Researcher: The target is a DUF4913 domain-containing protein from the Rhodococcus erythropolis group: MSFDEEPTADEEPTIDPAFDSVDAFVEGWLSNIINRRINDKNGLKWDPCWWRYPEVDARLTALWWAWETARATVDDGSAMSNWWIHHCDPHMRVLLDADTGPMSGTREDGTWRGHGPLPYEPRPDSDPNQLEQP

The starting nanobody, numbered sequentially along its chain, is: DVQLQESGGGSVQAGGSLTLSCTASGLTFGGGLMGWYRQAPGKERELIATIFQSGRTTYKDSVQGRFIITRDNTGDNTKSTVTLQMNRLKPEDTAVYYCNTFDAIKLEPTWGQGTRVTVSS

Computed backbone of the complex, before any changes:
Amino acid sequence: MSFDEEPTADEEPTIDPAFDSVDAFVEGWLSNIINRRINDKNGLKWDPCWWRYPEVDARLTALWWAWETARATVDDGSAMSNWWIHHCDPHMRVLLDADTGPMSGTREDGTWRGHGPLPYEPRPDSDPNQLEQP
Amino acid sequence: DVQLQESGGGSVQAGGSLTLSCTASGLTFGGGLMGWYRQAPGKERELIATIFQSGRTTYKDSVQGRFIITRDNTGDNTKSTVTLQMNRLKPEDTAVYYCNTFDAIKLEPTWGQGTRVTVSS
Repeated sequence: MSFDEEPTADEEPTIDPAFDSVDAFVEGWLSNIINRRINDKNGLKWDPCWWRYPEVDARLTALWWAWETARATVDDGSAMSNWWIHHCDPHMRVLLDADTGPMSGTREDGTWRGHGPLPYEPRPDSDPNQLEQP
Repeated sequence: DVQLQESGGGSVQAGGSLTLSCTASGLTFGGGLMGWYRQAPGKERELIATIFQSGRTTYKDSVQGRFIITRDNTGDNTKSTVTLQMNRLKPEDTAVYYCNTFDAIKLEPTWGQGTRVTVSS
């Protein structure tokens, strides 16, 4: 468990995180607390090397900070419940989805490298001569 | 509730070894993340070693290669013993050593009472 020292008197109050990285959060708490049917024929999909998927890494990082904020919220006893319902559940519904999720093609042999990026074409410049109205 | 007891502290000559032990009870799923901190006189408490439920370990640079953290779960997810083997001890390792775990339900750290280590030059 790693976190920074208390803030000094000259600094604004900050969250004192329980974990010093999203990796520590996932390994130290999240992966241990979530117990669901994973990687079987009819189960959800999760790659143990989750950190190599940009969307997974980004969503779990956001989820981690939301968790730290909820944990540090001492004047609202519903904060952690709201974290589960409003942050964790929606992210996990996307991340673990075996059909459409970012890890949906996970294979036991570790050879699947994720879905490709969104297709993109640059926005064309407007041409005033082609856009002029009658 | 999670309860932690440290033991194994004492006095040793520089270059010697000590083994600290931390017995934890009241854990959820084996305690998850567990670690050792130390606090030397007049200094702030510092994290020196961590062990995850997976068995993966991390170390502060000042103890890397000299200290070894291990854990032994009894097959009962409510209990664990964490050990810190301290080798090639130096006078600057003199401190009170604390075992720590993160309570996965209360979402807060739990600390032991500490065990004192004194390394004489």

What is the site like?

Modeller: It is mostly helical, including the target's Glu27, Gly28, Trp29, Asn32, Trp67, Arg71, Met80 and Trp84, with Phe19 and Asn35 in loops. The starting nanobody, our first incumbent, has no reliable pose. Every structure and outcome here is computed, not measured in a lab.

Researcher: What do R56K in the binder's CDR2 and P109S in CDR3 do?

Modeller: Computed binding goes down. Neither version settles on the target, so no contacts explain the drop.

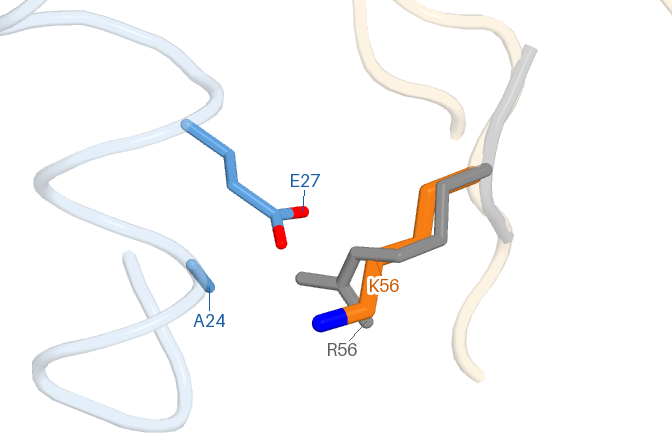
R56K near the target's Ala24 and Glu27, with the old side chain gray, the new one orange and target residues blue. Here and below, any dashes link polar atoms that lie close in one sampled model; the text counts only contacts that most of the models share.

Researcher: And L33R in CDR1 with L107D?

Modeller: Predicted binding is reduced. Two hydrophobic side chains become charged, but the pose remains uncertain and the cause unclear.

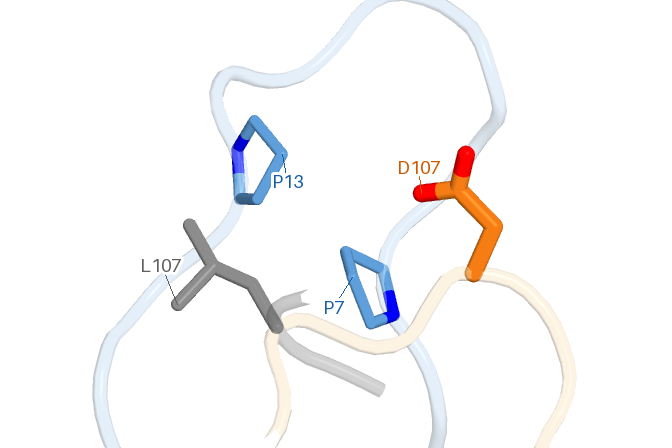
L107D with the target's Pro7 and Pro13.

Researcher: What about R56H with L107Y?

Modeller: Predicted binding is improved, making this the incumbent. A defined pose appears, with His56 resting against the target's Glu27 and hydrogen-bonding to it. Tyr107 packs among the target's Trp29, Trp67, Arg71 and Met80 and hydrogen-bonds to Trp84. A ring with a polar tip plausibly suits that largely hydrophobic pocket, though the two changes share the credit.

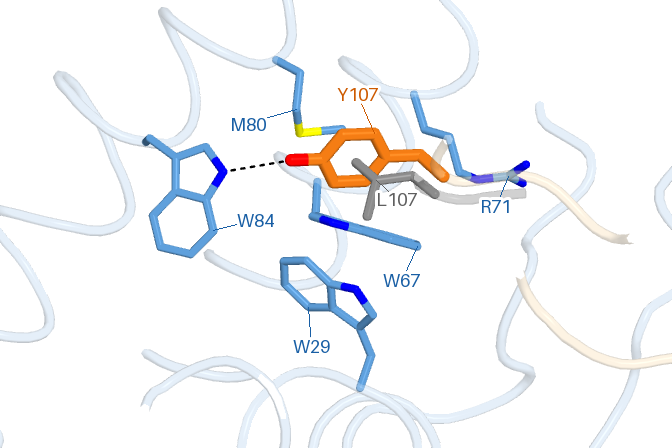
L107Y among the target's Trp29, Trp67, Arg71, Met80 and Trp84.

Researcher: Next come F52Y and S54R, both in CDR2.

Modeller: Computed binding goes up, and both carry forward. Phe52 lies against the target's Ala24, Glu27 and Gly28, whereas Tyr52 keeps only the latter two. Arg54 trades serine's hydrogen bond to Glu27 for a glancing touch on the target's Ser31 and Asn32. The binder's Phe102 also leaves Arg71. These contacts don't explain the gain.

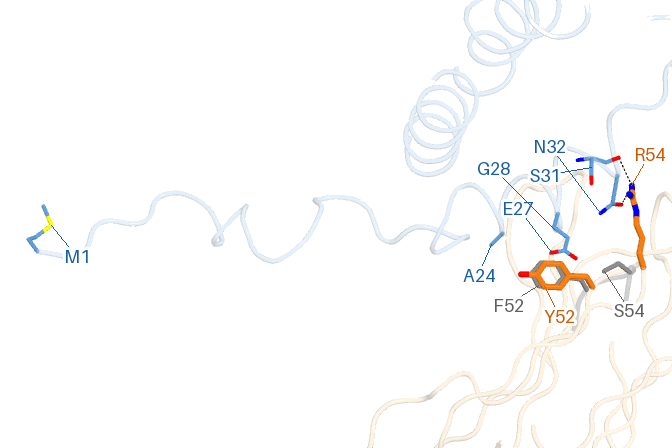
F52Y and S54R with the target's Ala24, Glu27, Gly28, Ser31 and Asn32.

Researcher: How do G32L and A104T fare?

Modeller: The variant is predicted to bind much more weakly. Leu32 presses against the target's Gly28, Trp29 and Asn32, where glycine only grazes Gly28. However, Thr104 loses alanine's backbone hydrogen bond to Trp29, and the binder's Tyr107 loses its bond to Trp84. The added bulk may push the loops out of place.

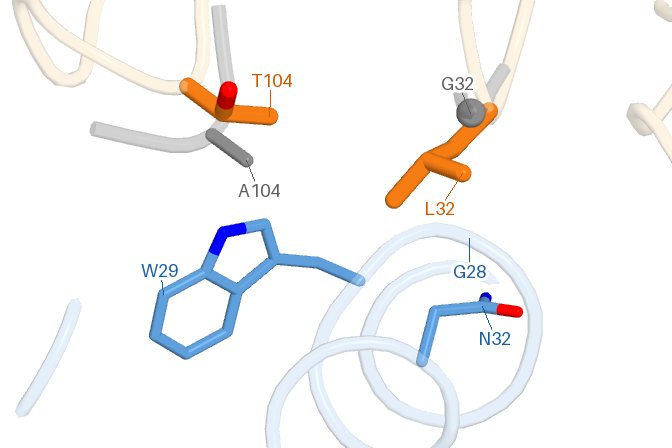
G32L and A104T beside the target's Gly28, Trp29 and Asn32.

Researcher: What happens with Y52S and Y107L?

Modeller: Predicted binding is sharply reduced, and no dependable pose remains. The step removes one ring from the target's Glu27 and Gly28 and another from the Trp84 pocket. Either loss could matter.

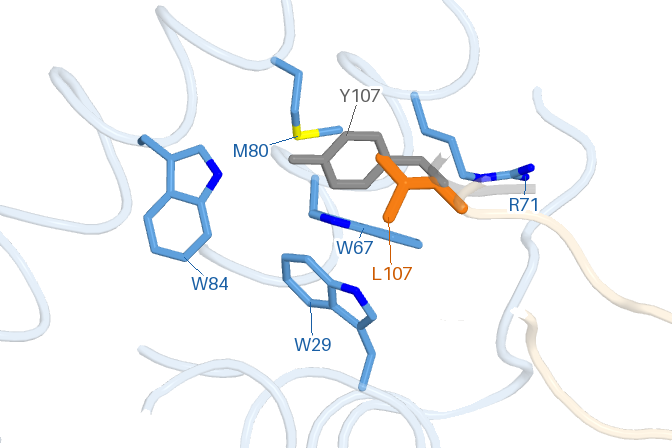
Y107L with the target's Trp29, Trp67, Arg71, Met80 and Trp84.

Researcher: And Y52R with H56Q?

Modeller: Computed binding goes far down, and the placement becomes uncertain. Both original rings rest on the target's Glu27. Arginine could complement its charge, but flexible chains may be poor substitutes for flat surfaces.

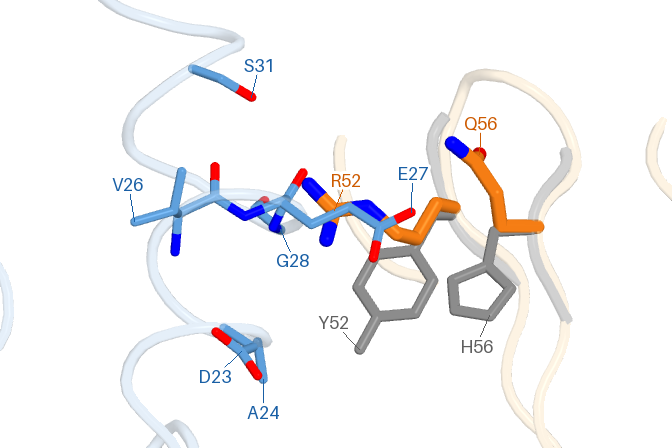
Y52R and H56Q near the target's Ala24, Glu27 and Gly28.

Researcher: Suppose H56R accompanies Y107L.

Modeller: That design is predicted to bind more weakly, though it holds a pose. Arg56 still packs against the target's Glu27, with a salt bridge replacing histidine's hydrogen bond. Leu107 keeps tyrosine's packing partners but, lacking a hydroxyl, loses the bond to Trp84. The binder's Phe102 also parts from Trp29. The salt bridge apparently cannot compensate.

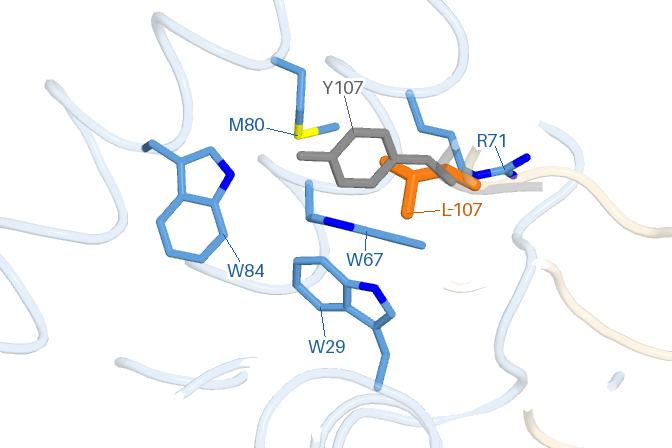
Y107L amid the target's Trp29, Trp67, Arg71, Met80 and Trp84.

Researcher: What of Y52R with A104W?

Modeller: Predicted binding is greatly reduced, with no trustworthy pose. Tyrosine's packing on the target's Glu27 and Gly28 goes. Ala104 sits close enough to bond to Trp29 through its backbone, so tryptophan may not fit.

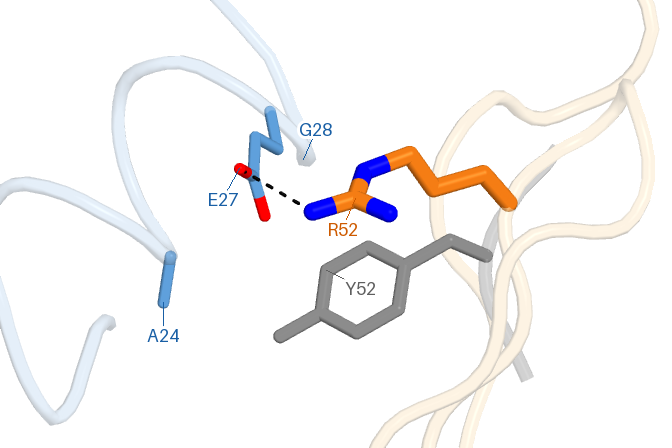
Y52R with the target's Ala24, Glu27 and Gly28.

Researcher: How about H56N and A104S?

Modeller: Computed binding goes down steeply, and the pose dissolves. Asparagine may cover the target's Glu27 less well than histidine, while serine adds polarity beside Trp29. Their effects can't be separated.

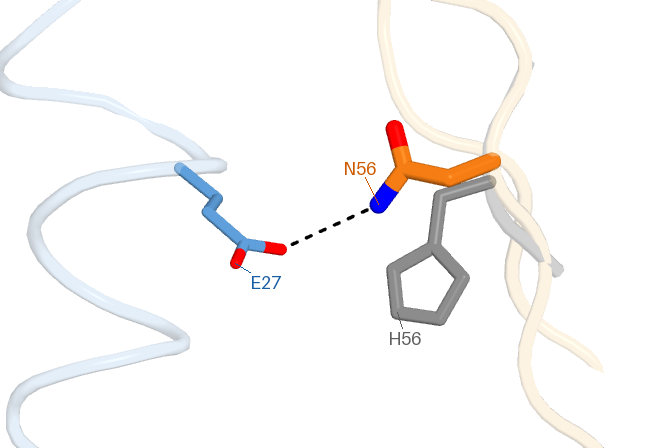
H56N beside the target's Glu27.

Researcher: And L33Q with Y52H?

Modeller: The pair is predicted to bind far more weakly, without a settled pose. Leu33 offers a hydrophobic surface to the target's Phe19, which polar glutamine probably matches poorly. Histidine puts a smaller ring where Tyr52 covers Glu27 and Gly28.

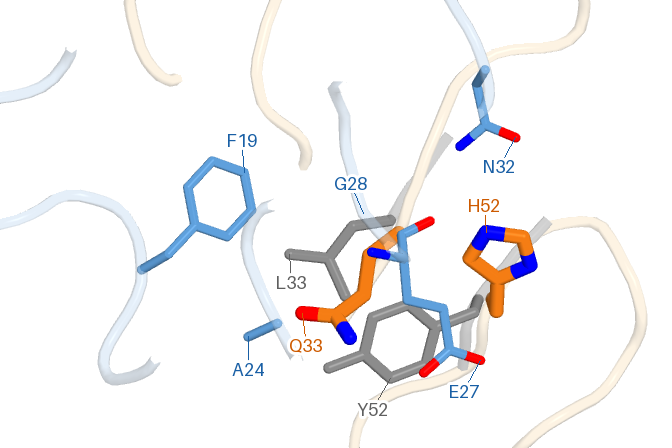
Y52H and L33Q near the target's Phe19, Glu27 and Gly28.

Researcher: What do G32T and Y107F give?

Modeller: Predicted binding is heavily reduced, and the pose is unresolved. Phenylalanine cannot hydrogen-bond to the target's Trp84. Yet Leu107 holds a pose without that bond, so threonine crowding the target's Gly28 may contribute.

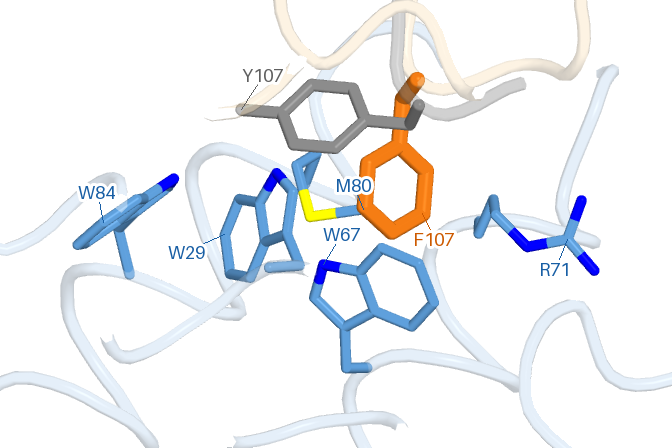
Y107F with the target's Trp29, Trp67, Arg71, Met80 and Trp84.

Researcher: What about Q53H and R54N?

Modeller: Computed binding goes down a long way, leaving no credible pose. In the incumbent, Gln53 hydrogen-bonds to the target's Asn32, while Arg54 merely brushes the surface. Losing that bond is a plausible cause, but neither change is isolated.

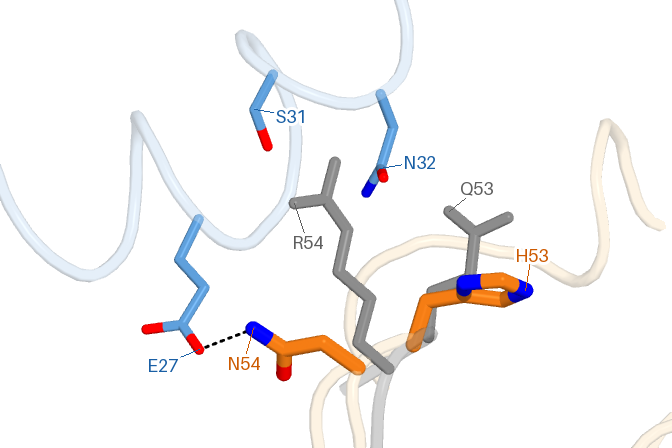
R54N and Q53H near the target's Glu27, Ser31 and Asn32.

Researcher: And F29N with L33I, both in CDR1?

Modeller: This design is predicted to bind more tightly and becomes the incumbent. Phe29 only skims the target's Asn32 and Ile33, whereas Asn29 hydrogen-bonds to Asn32 and Asn35, suggesting this edge suits a small polar group. The binder's Ile33 keeps leucine's contact with the target's Phe19 and adds Gly28. Backbone hydrogen bonds also appear from the binder's Thr28 to Asn32 and from its Tyr107 to Arg71.

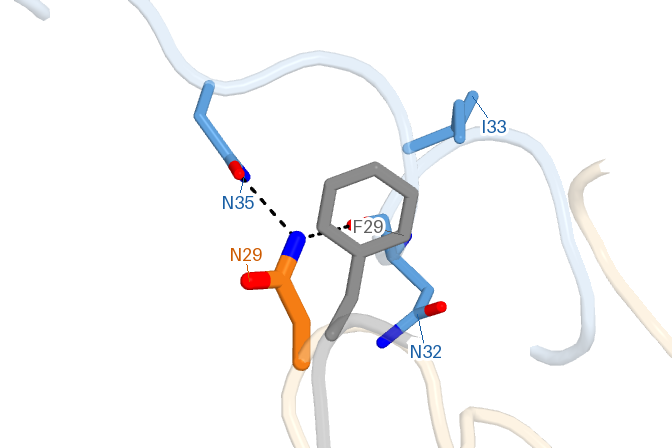
F29N beside the target's Asn32, Ile33 and Asn35.

Researcher: What do Y52W and A104P do?

Modeller: Predicted binding is much reduced. Pro104 retains the backbone bond to the target's Trp29, but Trp52 keeps Glu27 while shifting from Gly28 toward Asp23 and Ala24. The binder's Thr28 and Asn29 lose backbone bonds to Asn32, and its Ile33 leaves Phe19 for Ala24. The larger ring may displace CDR1, although proline could contribute.

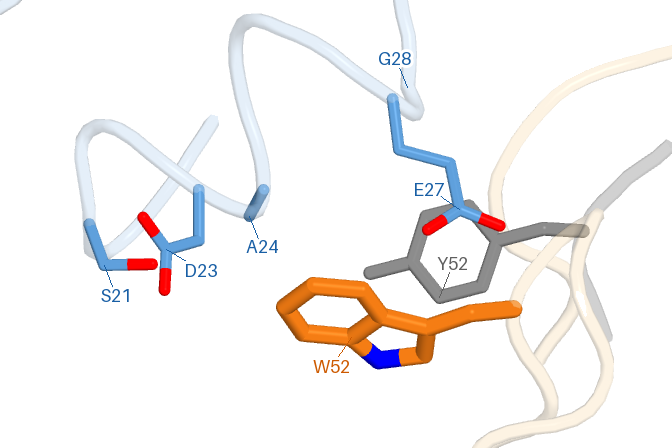
Y52W with the target's Asp23, Ala24, Glu27 and Gly28.

Researcher: Which design comes out best overall?

Modeller: The one carrying F29N, L33I, F52Y, S54R, R56H and L107Y. It is predicted to bind far more tightly than the start, with moderate confidence in its interface.

Its sequence is: DVQLQESGGGSVQAGGSLTLSCTASGLTNGGGIMGWYRQAPGKERELIATIYQRGHTTYKDSVQGRFIITRDNTGDNTKSTVTLQMNRLKPEDTAVYYCNTFDAIKYEPTWGQGTRVTVSS

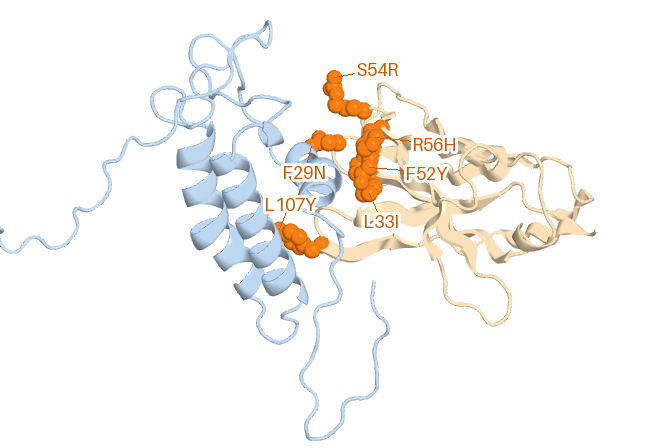
The final complex, with the target pale blue, the binder pale orange and side chains differing from the start as orange spheres.

Researcher: So what does this target want?

Modeller: In CDR3, the predictions favor Tyr107 filling the target's pocket and bonding to Trp84, Phe102 against Phe19, Trp29 and Trp67, and a small Ala104 beside Trp29. In CDR2, they favor the Tyr52 and His56 rings over the target's Glu27, with Gln53 bonding to Asn32. In CDR1, they favor polar Asn29 at the target's Asn32 and Asn35, and a hydrophobic residue at 33 against Phe19.

They disfavor bulk at binder positions 32 and 104, replacing either tyrosine, and polar side chains at 33. Since all changes come in pairs, these single-position preferences remain inferences.